Mutating a nanobody against Bifidobacterium RecX

A binder at this site on the regulatory protein RecX from Bifidobacterium faces a mostly helical surface where acidic side chains, an arginine, small nonpolar groups and a tryptophan lie close together. The chemical problem is to cover the nonpolar parts without depriving charged groups of water or a partner.

Target sequence: MRLLDAADRPSGALRDRLIDKGYDDETVAAVVDRLIEVGLVDDESYAQSAVRYCVGRLMGYRGAVMELARKGVDRPLAERVCDEARMSGVFEDAAWELGRRSAAKTQGMDPKVRKRRFWSSGGRKGHDAETLRAVAHELFD

Starting nanobody: QVQLVESGGGLVQPGRSLRLSCAASGYTIGDSNPAWYRQAPGKQRELVASITRRGKTNYADSVKGRFTISRDNGKNTVYLQMNSLKPEDTAVYYCNVAYLGYWGQGTQVTVSS

Modelled complex:
């Protein structure tokens, strides 16, 4: 199913792959446009699936936007889809779950060390500081 | 296999109430933030309400103050209490878990004189 390979990417990443394989710009544009026309490439559906995957990895809003951009999702689309996910509460829930797992993993350690490790992990995953502050206050103070 | 079964829909007069239920099997409701969405004919599906693992609730502005999402983890079920129903609440209501991942078949709610 080689057409499934095309459906596994947003249009920008597919374009880059075809250029890397040696096709010229006009051929690449025509192929990508055709795949979008027939529904085999759907950037919005891809972005939604990618956000769901990010949430499962306990990423925050900023982390998810950056990851979608890295995967080749157009920035305005990545922000719009992540905004919708944020409105549903999934990023806040992910931050609290990250905190619970961090608390369990660092049980018995020096309180300053536990709190610092949580902050570092939350920052790397792209959670906003206000949310991380609330989680840290509840679980590590 | 994950199954979500919505129930409790029906035809009611404006101002009345309905309680929707979504019973899950093959998936643990307490492990995610389940949500209710709705779709009226000719319109896009919209988020109505969600509840996180910590119990924090989120509501669409159009239903805030009238609808209440809740869950019973022991029964693996999520609920939507819909009070003061209006004709514009007419839609098919869908239960969702795993953020757009698993959906029920939907239950029709019709609010009409």
């Amino acid at each position: 199913m080689r057409l499934l390979d095309a459906a596994d990417r947003p249009s920008g990443a597919l374009r880059d792959r075809l250029i890397d394989k040696g096709y010229d710009d006009e051929t690449v544009a025509a192929v990508v446009d055709r795949l979008i026309e027939v529904g085999l490439v759907d950037d919005e559906s891809y972005a939604q699936s990618a956000v769901r995957y990010c949430v499962g990895r306990l990423m925050g809003y900023r982390g998810a936007v950056m990851e979608l951009a890295r995967k080749g999702v157009d920035r305005p689309l990545a922000e719009r889809v992540c905004d919708e996910a944020r409105m549903s509460g999934v990023f806040e829930d992910a931050a609290w779950e990250l905190g619970r797992r961090s608390a369990a993993k660092t049980q018995g350690m020096d309180p300053k060390v536990r709190k610092r490790r949580f902050w570092s992990s939350g920052g790397r995953k792209g959670h906003d500081a206000e949310t991380l502050r609330a989680v840290a206050h509840e679980l590590f103070d | 296999q994950v199954q979500l079964v919505e129930s409790g829909g029906g035809l009611v007069q404006p101002g009345r109430s309905l309680r929707l239920s979504c019973a899950a099997s093959g998936y643990t409701i307490g492990d995610s933030n389940p949500a209710w969405y709705r779709q009226a004919p000719g319109k896009q599906r919209e988020l109505v309400a969600s509840i996180t693992r910590r119990g924090k609730t989120n509501y669409a502005d159009s239903v805030k103050g009238r609808f209440t999402i809740s869950r019973d983890n022991g029964k693996n079920t999520v609920y939507l209490q819909m009070n003061s129903l209006k004709p514009e609440d007419t839609a098919v209501y869908y239960c969702n878990v795993a953020y757009l991942g698993y959906w029920g078949q939907g239950t029709q709610v019709t609010v009409s004189s």

All structures and binding outcomes here were predicted by a computer model, and none was measured. Residues are numbered sequentially along each chain, without an antibody numbering scheme.

At the start, the nanobody's CDR3 loop placed Tyr99 against target Val51, Arg52, Ala85 and Val90, and Leu100 against target Gln48. In CDR2, Arg53 formed salt bridges with target Asp93 and Glu97, Arg54 lay on target Trp96, and Lys56 paired with target Glu92. Binder Asn33 and Ser50 hydrogen-bonded to the backbone of target Ser88. Each mutation was made in the best design so far and compared with it.

Design 1. Gly101→Val, in CDR3, improved predicted binding. Glycine had only grazed target Arg52, whereas valine rested against it, probably exploiting the nonpolar stem of the arginine. Elsewhere, binder Ser50 moved its hydrogen bond from the backbone of target Ser88 to that of Met87, and binder Asn58 also engaged Met87. Binder Arg53 lost its salt bridge to target Glu97. This became the best design so far.

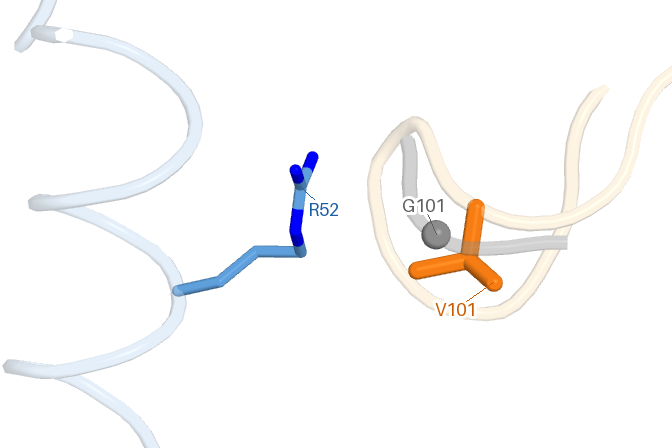
Gly101→Val beside target Arg52, with the old side chain gray, the new one orange and target residues blue. Throughout, dashed lines are the polar contacts of just the one model drawn; the text follows the consensus of the predictions, so the two can differ.

Design 2. Tyr99→Leu, in CDR3, greatly weakened the modelled interaction. The tyrosine had spanned target Val51, Arg52, Ala85 and Val90, but with leucine the model could not place the nanobody reliably. Leucine is nonpolar too, so the likely shortcoming was shape: a short, branched side chain cannot cover the same area as a flat ring.

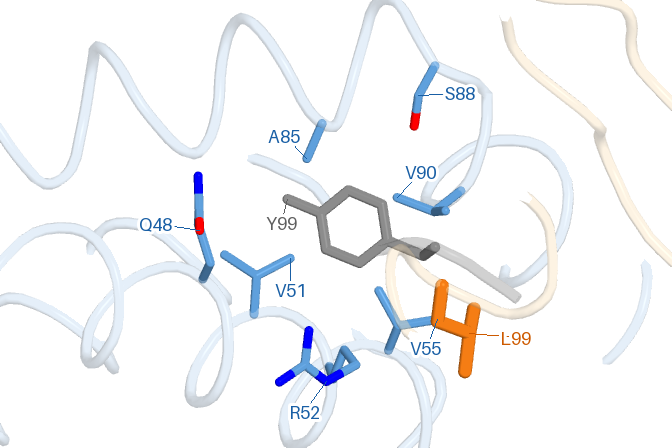
Tyr99→Leu overlaid on the earlier pose, with target residues including Val51, Arg52, Ala85 and Val90.

Design 3. With Tyr99→Phe, predicted binding was essentially unchanged. Phenylalanine kept the contacts with target Val51, Ala85 and Val90, added Glu84, and met Arg52 through a backbone hydrogen bond. This suggests that the ring mattered and the hydroxyl was dispensable. Tyrosine was retained.

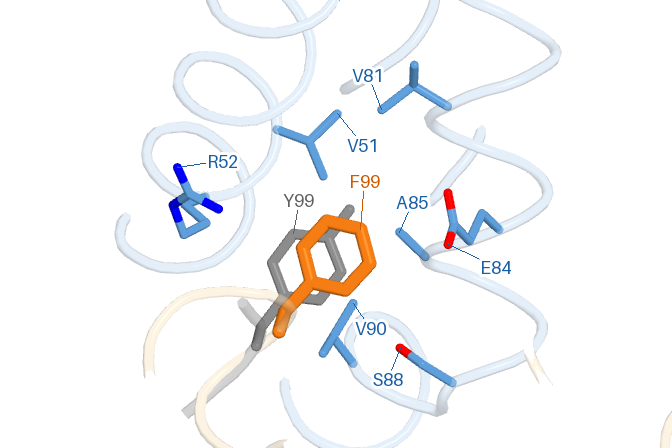
Tyr99→Phe among target residues including Val51, Arg52, Glu84, Ala85 and Val90.

Design 4. The Tyr99→Arg variant was predicted to bind far more weakly, and no dependable pose emerged. Arginine has the length that leucine lacks, but it would bring a positive charge into a largely nonpolar patch beside target Arg52. Both the charge and the missing ring could have contributed.

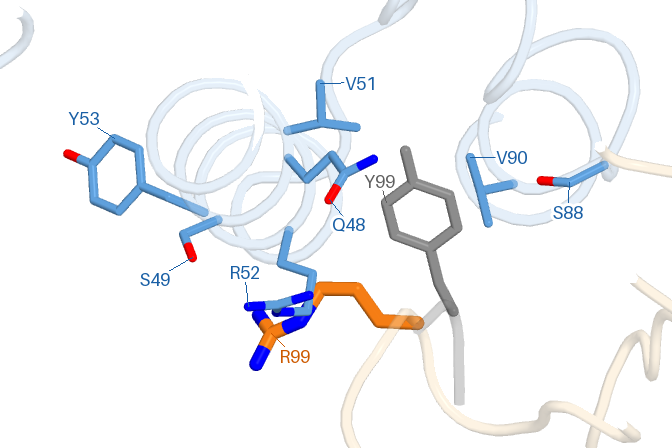
Tyr99→Arg overlaid on the earlier pose, with target residues including Val51, Arg52 and Val90.

Design 5. Leu100→Asp, in CDR3, ranked much lower. Leucine had leaned on target Gln48, while the aspartate variant had no well-defined placement. A carboxylate is costly to remove from water, and the nearby target Arg52 apparently did not compensate.

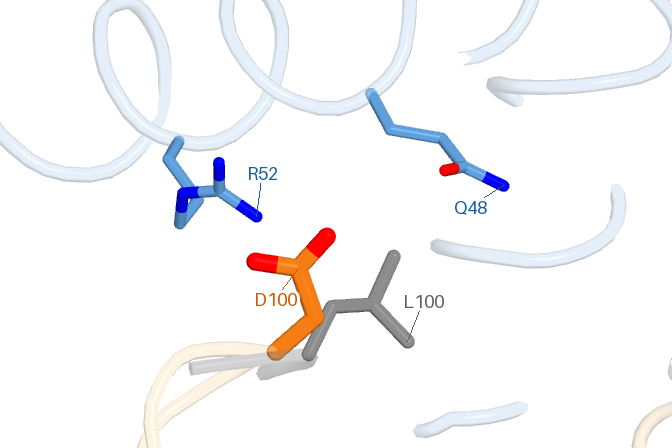
Leu100→Asp overlaid on the earlier pose, near target Gln48 and Arg52.

Design 6. Predicted binding was reduced by Arg54→Val in CDR2. Valine still touched target Trp96, but it cannot lay a positive charge over an aromatic face as arginine can, which may explain the loss. Binder Asn58 also let go of target Met87, while Ser50 regained its bond to the target Ser88 backbone.

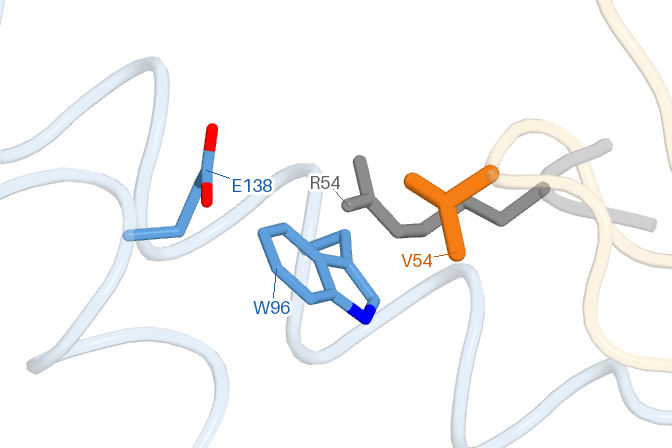
Arg54→Val with target Trp96 and Glu138.

Design 7. Ser50→Gln, in CDR2, gave what was expected to be a much weaker binder. Serine had sat against target Ser88 and hydrogen-bonded to the Met87 backbone. With glutamine the binding geometry was uncertain. It can form hydrogen bonds too, but was probably too long for such a close approach to the target's main chain.

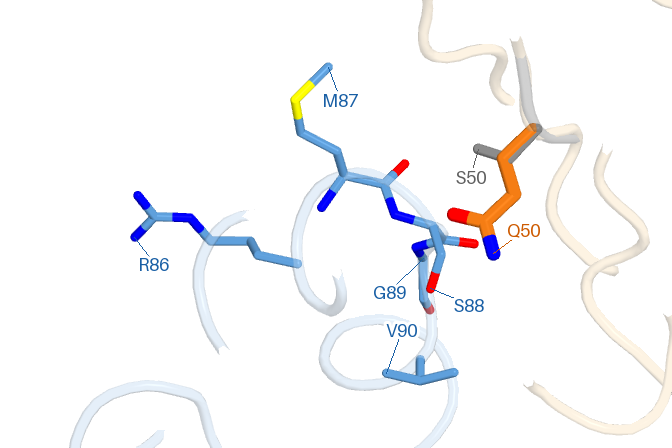
Ser50→Gln overlaid on the earlier pose, along target Arg86 to Val90.

Design 8. Lys56→Arg, in CDR2, ranked about level with the best design so far. Both side chains formed a salt bridge with target Glu92, so either positive group seemed adequate. Lysine stayed.

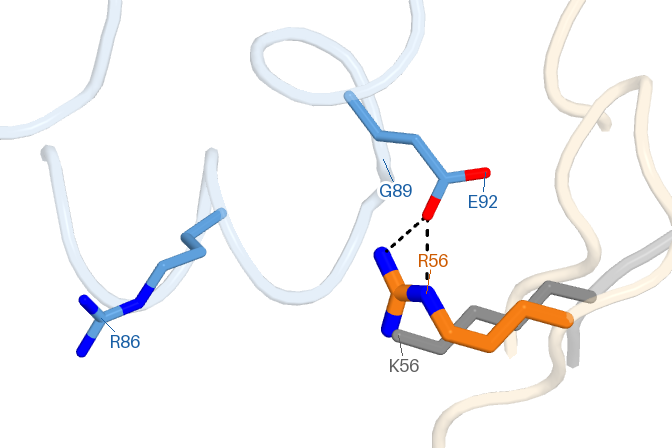
Lys56→Arg near target Arg86, Gly89 and Glu92.

Design 9. The modelled interaction got weaker with Arg54→Leu. Like valine, leucine remained against target Trp96, and this time binder Asn33 lost a hydrogen bond to the backbone of target Gly89. Since the larger aliphatic residue also fell short, arginine's charge or reach probably supplied something beyond simple contact.

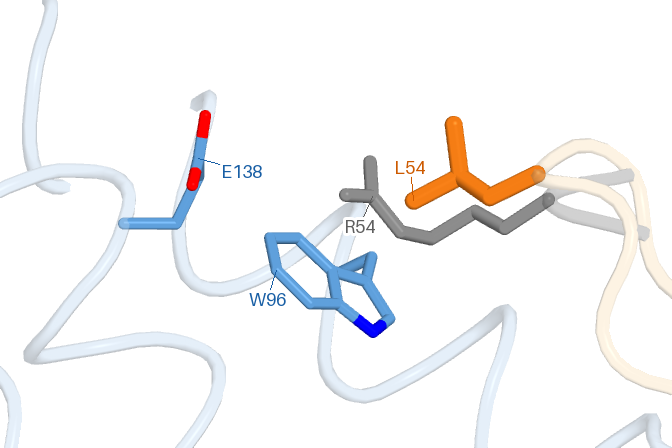
Arg54→Leu with target Trp96 and Glu138.

Design 10. The Arg53→Ile variant, altered in CDR2, was predicted to bind more tightly. Arginine had formed a salt bridge with target Asp93 but also lay near the positive target Arg100. Isoleucine stayed against Asp93 and hydrogen-bonded to it through its own backbone. Relief of charge repulsion, together with that bond, may have outweighed the lost salt bridge. This became the best design so far, carrying Ile53 and Val101.

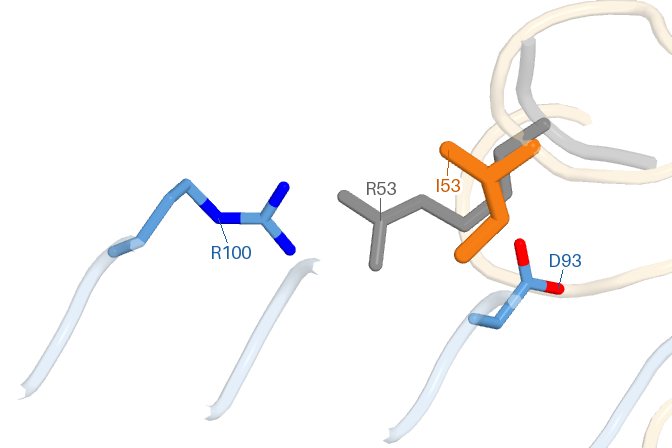
Arg53→Ile beside target Asp93 and Arg100.

Design 11. Val101→Asp sharply reduced predicted binding. Valine had rested on target Arg52, and although aspartate might in principle pair with that residue, the model found no convincing complex. Given the order of valine over glycine over aspartate, this position probably faced the arginine's nonpolar stem more than its charged tip.

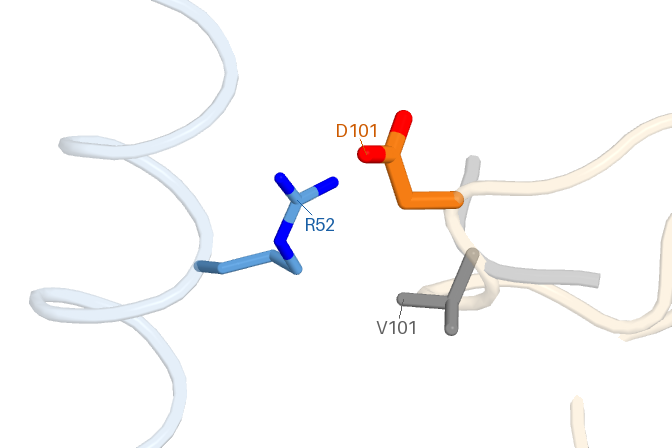
Val101→Asp overlaid on the earlier pose, beside target Arg52.

Design 12. Lys56→Arg, now in the Ile53 background, left predicted binding much as it was. Arginine preserved the salt bridge with target Glu92 and lay more closely against that residue. The added contact brought no evident benefit, and lysine was again kept.

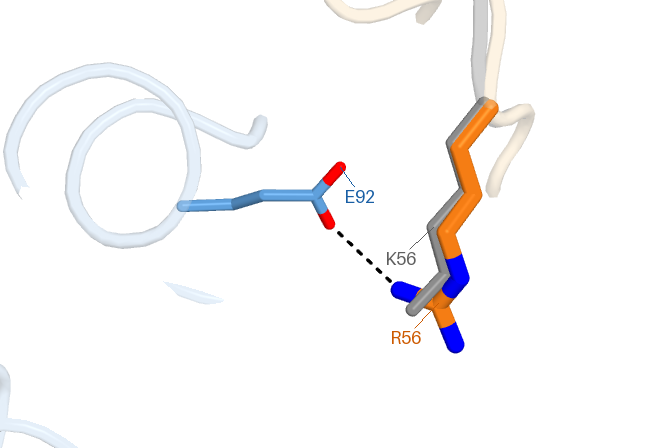
Lys56→Arg beside target Glu92.

Design 13. Leu100→Ala ranked about the same as the best design so far. Alanine still reached target Gln48. Binder Asn33 gained hydrogen bonds to target Gly89 and Asp93, while Ile53 lost its hold on Asp93 and Tyr99 eased off target Arg52, changes that may have offset one another. The trouble with aspartate at this position was therefore more likely its charge than its smaller size. Leucine remained.

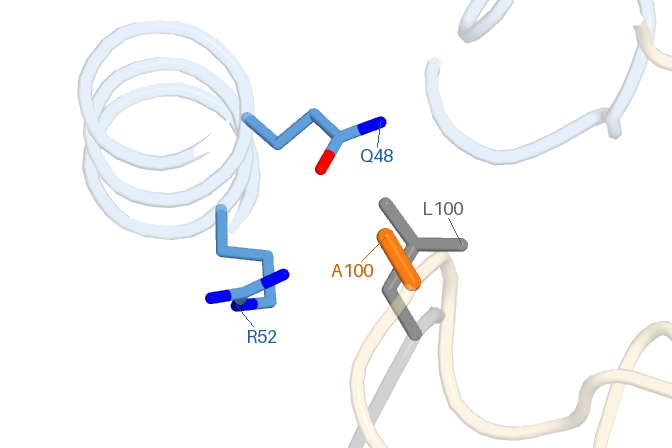
Leu100→Ala near target Gln48 and Arg52.

Design 14. Thr52→Leu, in CDR2, made no clear difference to the modelled interaction. Threonine had lain at the edge of contact with target Gly89, Glu92 and Asp93, whereas leucine settled against Gly89. New hydrogen bonds reached target Glu44, Glu84 and Asp93, but binder Asn33, Leu47 and Ser50 lost contacts with target Ser88. This looked like an even trade, and the mutation was not carried forward.

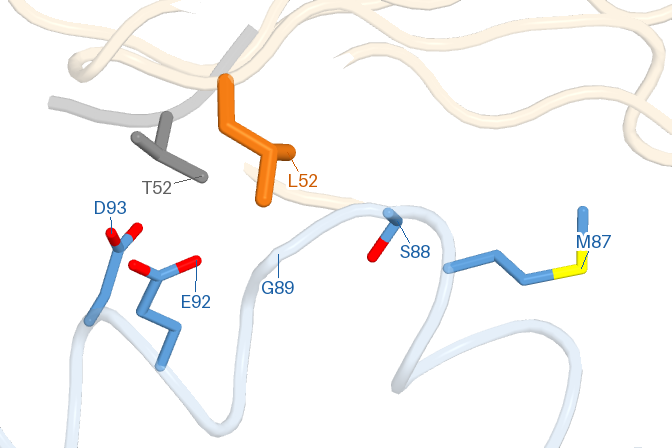
Thr52→Leu near target Met87, Ser88, Gly89, Glu92 and Asp93.

Design 15. With Pro34→Met, in CDR1, the nanobody was expected to be a far weaker binder. Proline had made no consistent contact with the target, so lost contacts cannot explain the result, and the variant's pose was too uncertain to interpret. Proline may have held the loop in shape, or methionine may have crowded the nanobody's interior.

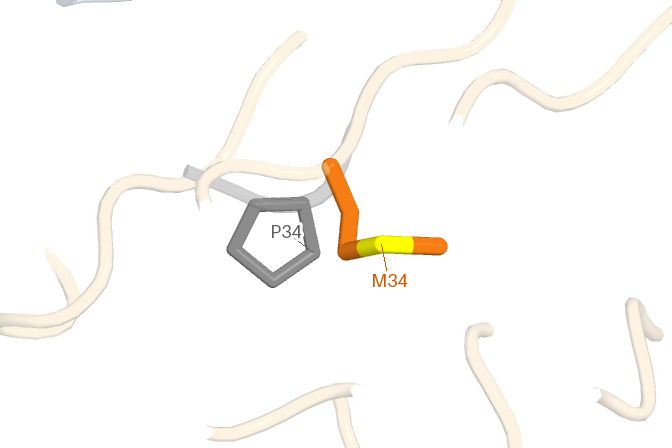
Pro34→Met, with no target residue close enough to be drawn.

Design 16. Ala98→Pro, in CDR3, ranked far lower. Alanine had only brushed target Arg52, and proline made contact with target Val90. However, the neighbouring binder Tyr99 lost target Val51, and Ile53 lost target Asp93. Proline restricts the backbone and lacks an amide hydrogen, so it may have distorted the segment that positions the aromatic ring.

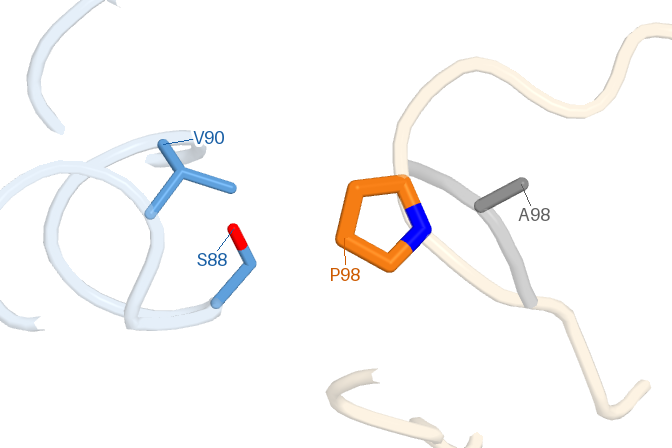
Ala98→Pro near target Ser88 and Val90, with the earlier binder overlaid on the new pose.

Design 17. Asn33→Ala, in CDR1, made the modelled interaction stronger. Asparagine had hydrogen-bonded to the backbone of target Ser88, whereas alanine nestled against target Gly89. Glycine has no side chain, so a methyl group can approach it closely, and that fit may have been worth more than a hydrogen bond that competes with water. Ala33 joined Ile53 and Val101 in the best design so far.

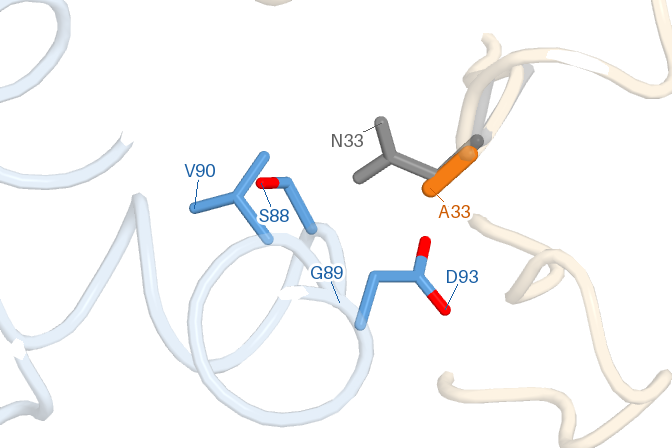
Asn33→Ala beside target Ser88, Gly89, Val90 and Asp93.

Design 18. Tyr99→Leu, made in this background, greatly reduced predicted binding. Tyrosine had covered target Val51, Arg52, Ala85 and Val90, with a backbone hydrogen bond to Arg52, and leucine again left the complex without a reliable pose. The gains elsewhere did not appear to lessen the need for a ring.

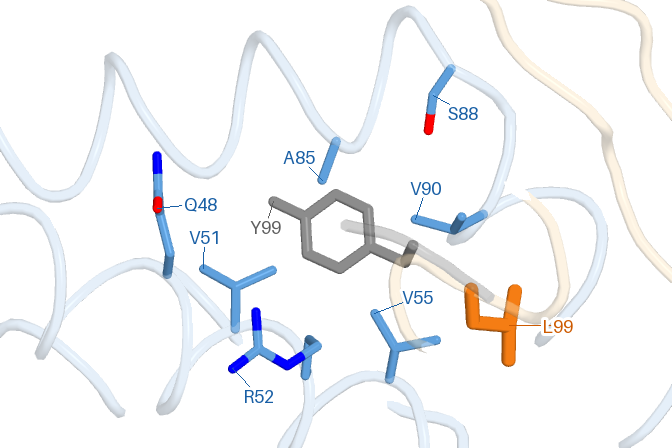
Tyr99→Leu overlaid on the preceding pose, with target residues including Val51, Arg52, Ala85 and Val90.

The best design overall was Design 17, combining Asn33→Ala, Arg53→Ile and Gly101→Val. It was predicted to bind much more tightly than the starting nanobody, and its interface was modelled with confidence.

Final nanobody: QVQLVESGGGLVQPGRSLRLSCAASGYTIGDSAPAWYRQAPGKQRELVASITIRGKTNYADSVKGRFTISRDNGKNTVYLQMNSLKPEDTAVYYCNVAYLVYWGQGTQVTVSS

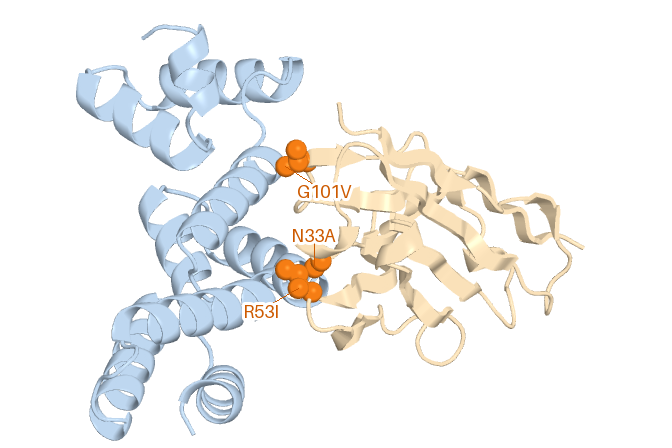
The whole final complex, with the target pale blue, the binder pale orange and the side chains that differ from the start as orange spheres.

For this target, the predictions favor an aromatic ring, tyrosine or phenylalanine, at binder position 99 to cover target Val51, Ala85 and Val90 beside Arg52. Next to it, they favor valine at 101 against target Arg52 and a nonpolar residue at 100 against target Gln48, where alanine served as well as leucine. Along target Met87 to Gly89, small side chains are preferred: alanine at binder position 33 and serine at 50, with binder Leu47 and Asn58 also making contact. In CDR2, the preferred residues are isoleucine at 53 by target Asp93, arginine at 54 on target Trp96, and lysine or arginine at 56 for target Glu92.

The predictions argue against aspartate at binder positions 100 and 101, leucine or arginine at 99, valine or leucine at 54, glutamine at 50, proline at 98, and methionine in place of Pro34. They suggest choosing shape and charge for each local patch, since a salt bridge or hydrogen bond was not always worth keeping.